The target is an acyl carrier protein from Campylobacterales, or possibly one domain of it: MDKQEFNELLKRVNLTKKEFAELVGVLPTSVNNWGSSQNIPYWVETWLLNYEKSNRYEKIKELTKDI

The starting design is an 80-residue minibinder: SLEIIEELIEEFEALKGGSDSKTAKIIIAIIDFIEDLKEEEAQGGGLPPPPIDYKDFFKFVKKTIKRIKKKIKKAAAAAQ

Modelled complex:
Amino acid sequence: MDKQEFNELLKRVNLTKKEFAELVGVLPTSVNNWGSSQNIPYWVETWLLNYEKSNRYEKIKELTKDI
Amino acid sequence: SLEIIEELIEEFEALKGGSDSKTAKIIIAIIDFIEDLKEEEAQGGGLPPPPIDYKDFFKFVKKTIKRIKKKIKKAAAAAQ
Repeated sequence: MDKQEFNELLKRVNLTKKEFAELVGVLPTSVNNWGSSQNIPYWVETWLLNYEKSNRYEKIKELTKDI
Repeated sequence: SLEIIEELIEEFEALKGGSDSKTAKIIIAIIDFIEDLKEEEAQGGGLPPPPIDYKDFFKFVKKTIKRIKKKIKKAAAAAQ
């Protein structure tokens, strides 16, 4: 994935780079270098897609509380 | 498997037809999520976290089906 795709995916899951760095246990300065001086790690896209899917599942469970 | 997923979709579609408007909207959201899971099952090469715990998901689905059926039965009894 490239830097633009990374930024768009972060926005879609409502995470800042700082919040993402804290969740996955990396330095925020490393995340800032991704897509410029460093390649984006291969696991980042899958991690964010899985995070998005987990968020949708939690939302579904919340909706069913009123049944 | 895809057969189990398709059977769940069919069961929720049937329950949608017997449900009030609010419950039907919730069922539509569940169907949409299940269909997305079916299409995304082929994704590989990921690191943790896993997408969802399928044991937890099937337990949730079974519980939700039971609750919807109970609600439909209660509504039918009240109409008599």

The site on the target is mostly helical. It runs from an aromatic patch (Y42, W43, W47, Y51), past N50, S54 and the positively charged K53 and R56, to a largely nonpolar stretch (Y57, I60, L63, T64, I67) flanked by K61 and D66. The binder meets it with helix 2, helix 3 and the loop between them. All structures and all effects of sequence changes are computed rather than measured.

Each mutant is built on the incumbent, the best design so far, and compared with it. Substitutions always refer to the binder.

Problem: F33, on binder helix 2, rests against the target's K53, R56, Y57 and I60. What does F33R do?

Solution: It is predicted to diminish binding sharply, and the starting design stays. The mutant has no reliable placement on the target. Arginine probably fails because it brings a positive charge to a nonpolar contact bordered by two positive target residues.

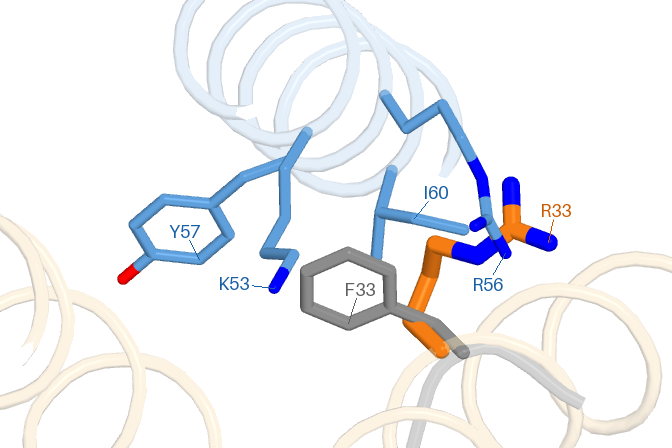
F33R, laid onto the earlier design's pose, near target K53, R56, Y57 and I60, with the old side chain gray, the new one orange and target residues blue. Each close-up shows one of several predicted models, with close polar atoms joined by dashes; the text follows the consensus of the predictions, so the two can differ.

Problem: How does F33L fare against the same four target residues?

Solution: It is predicted to boost binding and becomes the incumbent. Leucine keeps all four contacts, while binder A29 and I30 now reach target I60, and binder K22 reaches target L63. A smaller nonpolar side chain may let helix 2 settle closer.

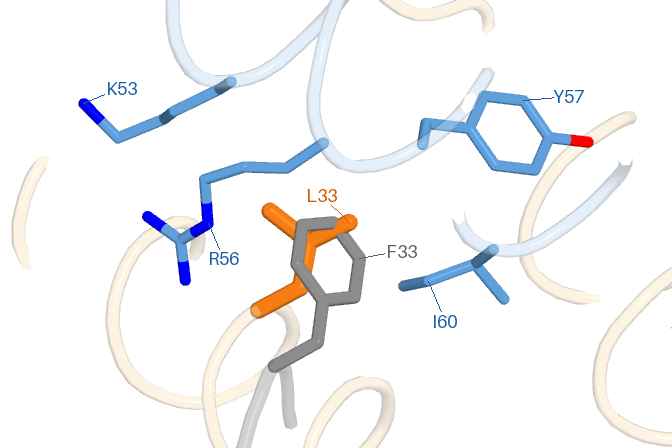
F33L with target K53, R56, Y57 and I60.

Problem: Binder D36, on helix 2, forms a salt bridge with target R56, while I5 in helix 1 and P50 in the loop have no steady target contact. What follows from I5M+D36S+P50E?

Solution: The mutant ranks lower and is dropped. S36 lies against target K53, E50 only grazes target N50, and M5 stays off the interface. Losing the charge pair with R56 is a plausible cost, though the three substitutions are not separated here.

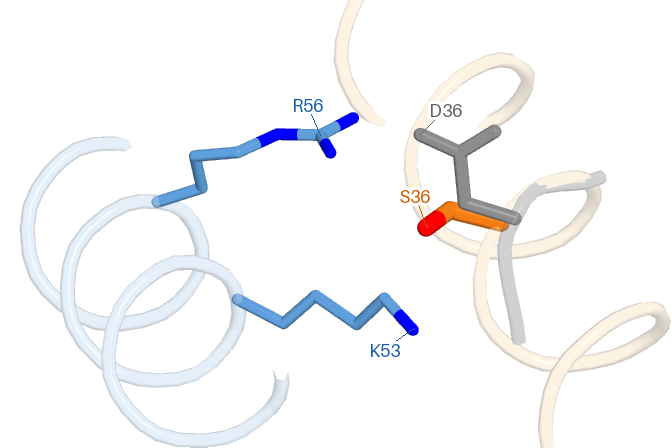
D36S with target K53 and R56.

Problem: In the binder's loop, P51 touches target N50 and Y51, and I52 touches target S54 and Y57. Binder F57, on helix 3, also leans on that Y57. What is the effect of P51L+I52R+F57V?

Solution: It is predicted to be severely damaging and is discarded. No dependable arrangement of the complex emerges. Adding a charge and removing a ring could both disturb the packing around target Y57, but neither can be blamed alone.

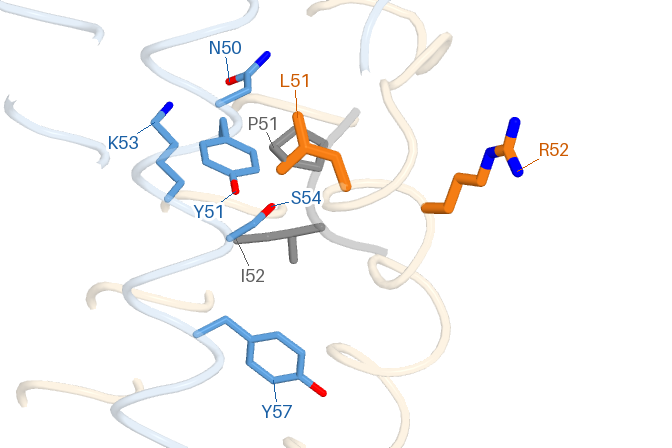
P51L and I52R with target N50, Y51, K53, S54 and Y57.

Problem: Binder L47, in the loop, contacts target Y42, and binder F57 contacts target Y57. How does L47I+F57L compare?

Solution: It ranks lower, so the incumbent holds. I47 shifts to target W43, L57 still meets target Y57, and binder K22 loses target L63. Leucine may be a poorer partner for tyrosine than a flat ring, although the change at 47 could also contribute.

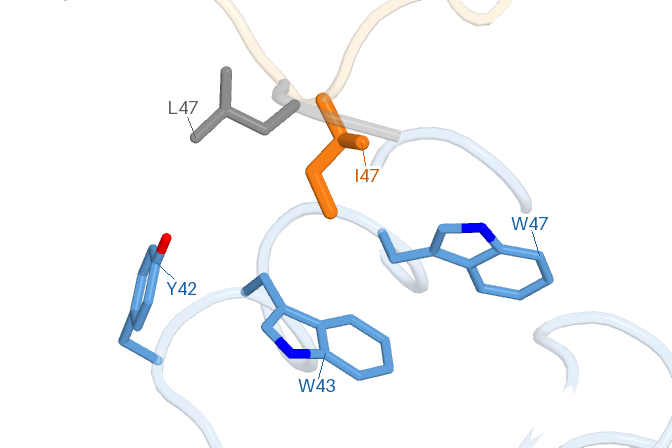
L47I with target Y42, W43 and W47.

Problem: Binder E40, on helix 2, has a hydrogen bond to target N50 and a salt bridge to target K53. What happens with E40D?

Solution: The substitution is predicted to be tolerated, with no clear gain, and is not kept. The shorter aspartate retains the salt bridge but loses the hydrogen bond, which therefore seems dispensable.

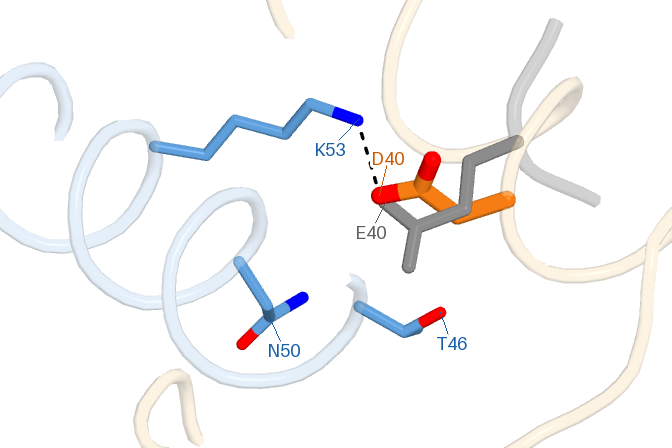
E40D with target T46, N50 and K53.

Problem: Binder L33 sits against target K53, R56, Y57 and I60, binder E40 bonds to target N50 and K53, and binder P51 touches target N50 and Y51. Where does L33F+E40N+P51A rank?

Solution: It ranks lower and is set aside. F33 misses target K53, neither N40 nor A51 holds a steady contact, and binder K22 loses its salt bridge to target D66. Undoing F33L probably accounts for some of the decline, and the lost charge and loop contact may add to it.

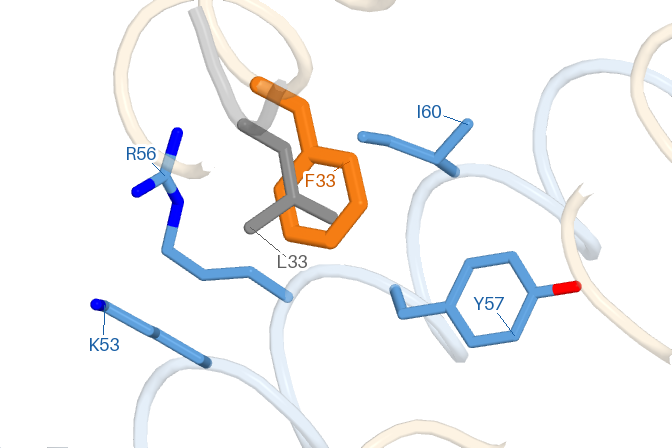
L33F with target K53, R56, Y57 and I60.

Problem: Binder I5 is off the interface, E40 pairs with target N50 and K53, and P51 lies on target N50 and Y51. What does I5M+E40D+P51F bring?

Solution: It is predicted to be advantageous, and all three substitutions carry forward. F51 spans target W47, N50, Y51 and S54, and binder P48 gains target T46. D40 keeps the bridge to K53, and M5 has no steady contact. Since E40D alone changes little, the new ring against the aromatic patch is the likeliest cause, though it is not tested alone.

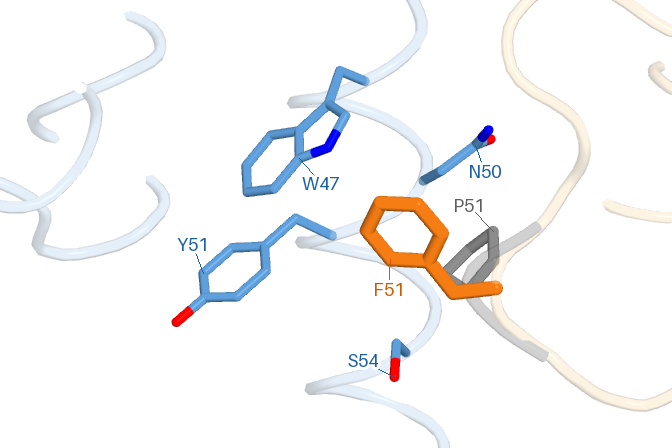
P51F with target W47, N50, Y51 and S54.

Problem: Binder F12, in helix 1, has no steady target contact, and L47 now only brushes target W43 and T46. What comes of F12L+L47I?

Solution: The pair is predicted to boost binding and gives the new incumbent. I47 settles on target Y42, while L12 remains off the interface. Isoleucine may seat this loop better, or L12 may act through the binder's own fold. L47I also appears in an earlier, lower-ranked mutant, so its value may depend on the surrounding sequence.

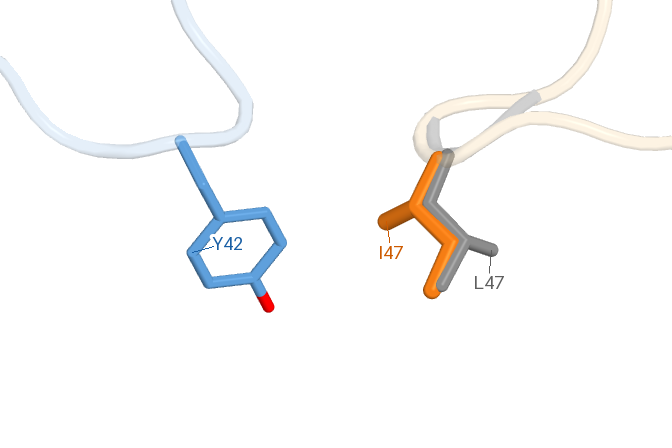
L47I with target Y42.

Problem: Binder I47 touches target Y42, and F51 covers target W47, N50, Y51 and S54. How does I47V+F51W do?

Solution: It is predicted to diminish binding and is not adopted. V47 has no steady contact. W51 keeps the same four partners, but the backbone hydrogen bonds from binder P48 and P49 to target N50 disappear. A shorter side chain at 47, a bulkier one at 51, or both may displace the loop.

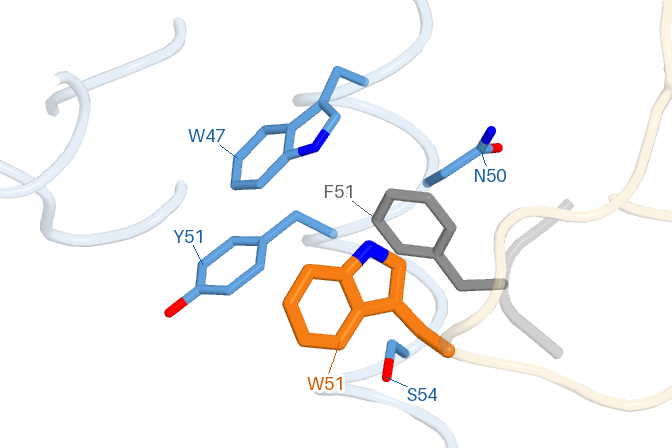
F51W with target W47, N50, Y51 and S54.

Problem: Binder L37, on helix 2, grazes target K53, and I52 lies against target K53, S54 and Y57. Binder R67, on helix 3, hydrogen-bonds to the backbone of target T64 and I67 and rests on I67. What does L37I+I52M+R67E do?

Solution: The mutant ranks lower, leaving the incumbent in place. I37 remains marginal, and M52 keeps its partners while adding a backbone hydrogen bond to target N50. E67 hardly reaches the target. Glutamate cannot donate hydrogen bonds to backbone carbonyls as arginine can, which may explain the drop, although the loop contacts also rearrange.

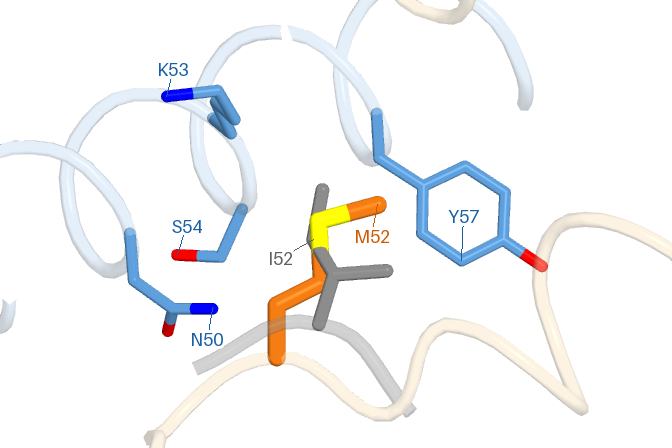
I52M, with the old binder laid onto the new pose, near target N50, K53, S54 and Y57.

Problem: Binder D36 pairs with target R56, and R67 holds the target's backbone at T64 and I67. Binder F60, on helix 3, packs against target Y57, I60, K61 and T64. What is the result of D36Y+F60Q+R67I?

Solution: It is predicted to be highly damaging and is rejected. The binder can no longer be placed with confidence. A salt bridge, a central nonpolar ring and a hydrogen-bond donor all go at once, so their individual costs are unknown.

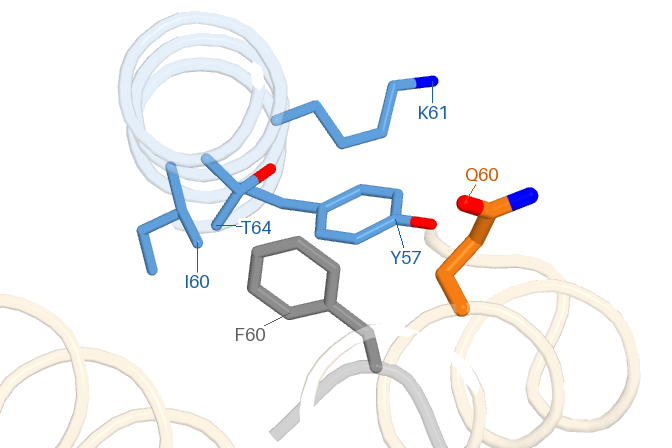
F60Q with target Y57, I60, K61 and T64.

Problem: Binder F57 and F60 both touch target Y57, with F60 also reaching target I60, K61 and T64. How does F57I+F60Y fare?

Solution: It ranks far lower, and the incumbent stands. I57 still touches target Y57. Binder Y60 gains hydrogen bonds to target T64 and the K61 backbone but loses target I60, as does binder A29. The new hydroxyl may pull the ring off its nonpolar seat, and losing the ring at 57 may compound this.

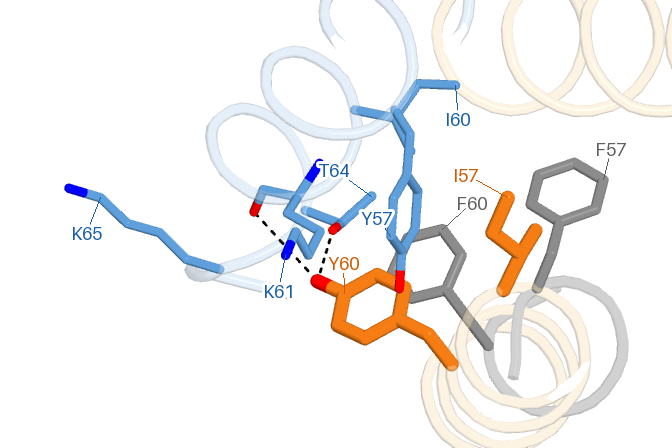
F60Y and F57I with target Y57, I60, K61, T64 and K65.

Problem: Binder P50 makes only glancing contact with target N50. What does P50E do by itself?

Solution: It is predicted to be tolerated, ranking about level, and is not carried forward. E50 has no steady contact. Binder I47 trades target Y42 for N50 and K53, and binder P48 leaves target T46 and W47. The loop seems able to lie in more than one way at little cost.

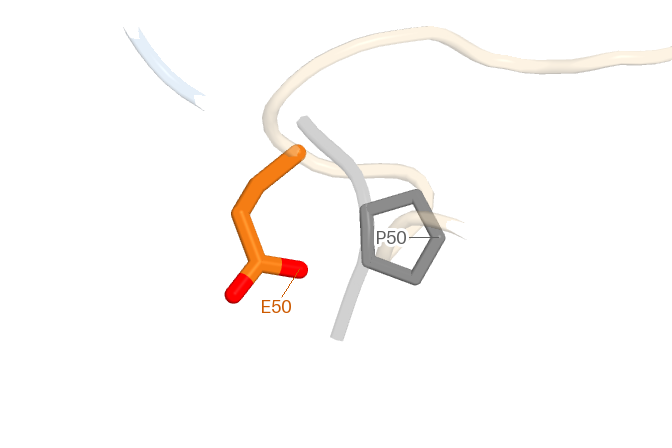
P50E, with the old binder laid onto the new pose and no target residue close enough to be drawn.

Problem: Binder F57 leans on target Y57. What about F57Y?

Solution: The ranking is essentially unchanged, and phenylalanine stays. The new tyrosine keeps the same contact. Every mutant with valine, leucine or isoleucine here ranks lower, suggesting a preference for a ring, though each also carries other substitutions.

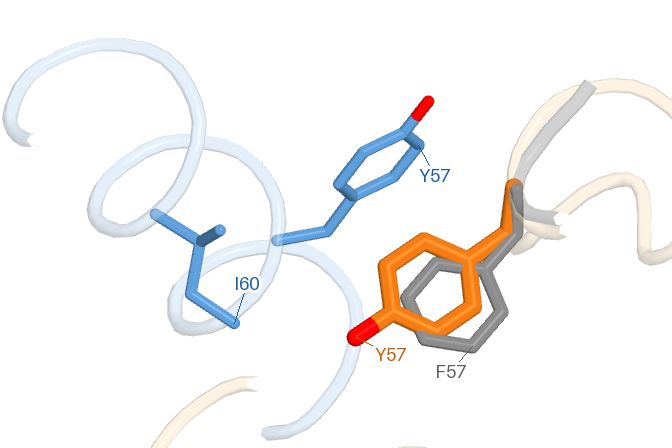
F57Y with target Y57 and I60.

Problem: Binder P50 skims target N50, F51 covers target W47, N50, Y51 and S54, and K71 on helix 3 skims target I67. What follows from P50A+F51Y+K71R?

Solution: The combination is predicted to diminish binding greatly and is not kept. A50 has no steady contact, and R71 rests on target I67. Binder Y51 loses target N50 but gains a backbone hydrogen bond to S54. Binder I47 and P48 lose the same contacts as with the tolerated P50E, so those losses do not explain the large drop. The added hydroxyl at 51 is one possible cause.

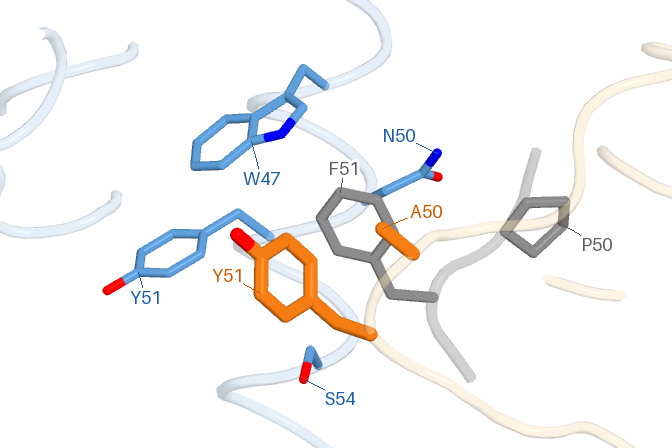
F51Y and P50A with target W47, N50, Y51 and S54.

The best design overall carries I5M+F12L+F33L+E40D+L47I+P51F and ranks far higher than the start, with a confidently predicted interface: SLEIMEELIEELEALKGGSDSKTAKIIIAIIDLIEDLKEDEAQGGGIPPPFIDYKDFFKFVKKTIKRIKKKIKKAAAAAQ

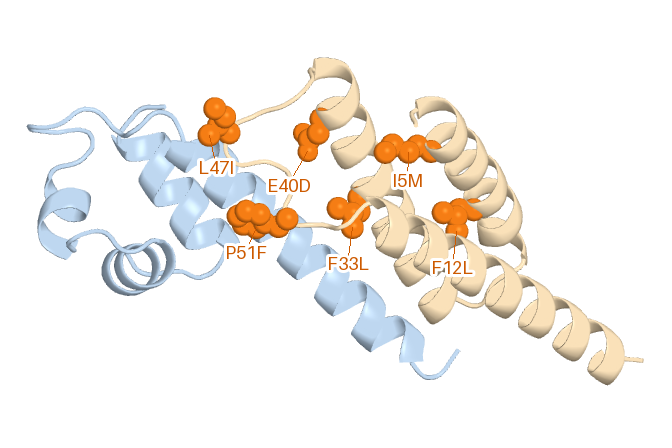
The final complex, with the target pale blue, the binder pale orange and side chains that differ from the start as orange spheres.

The predictions favor nonpolar packing around the target's Y57 and I60. Leucine at binder position 33 is the best-supported choice, outranking phenylalanine and, by a wide margin, arginine. Designs that keep I52, F60 and an aromatic ring at 57 also fare better. On the target's W47 and Y51, the predictions favor phenylalanine at binder position 51, with isoleucine at 47 nearby, while position 50 accepts either proline or glutamate.

Around this packing, the favored design has acidic residues at 36 and 40 facing target R56 and K53, lysine at 22 facing target D66, and arginine at 67 bonding to the target's backbone. The predictions argue most directly against a positive charge at 33. On the weaker evidence of combined substitutions, they also disfavor polar groups at 60, arginine at 52, tryptophan or tyrosine at 51, aliphatic residues at 57, and giving up the acids at 36 and 40 or the arginine at 67.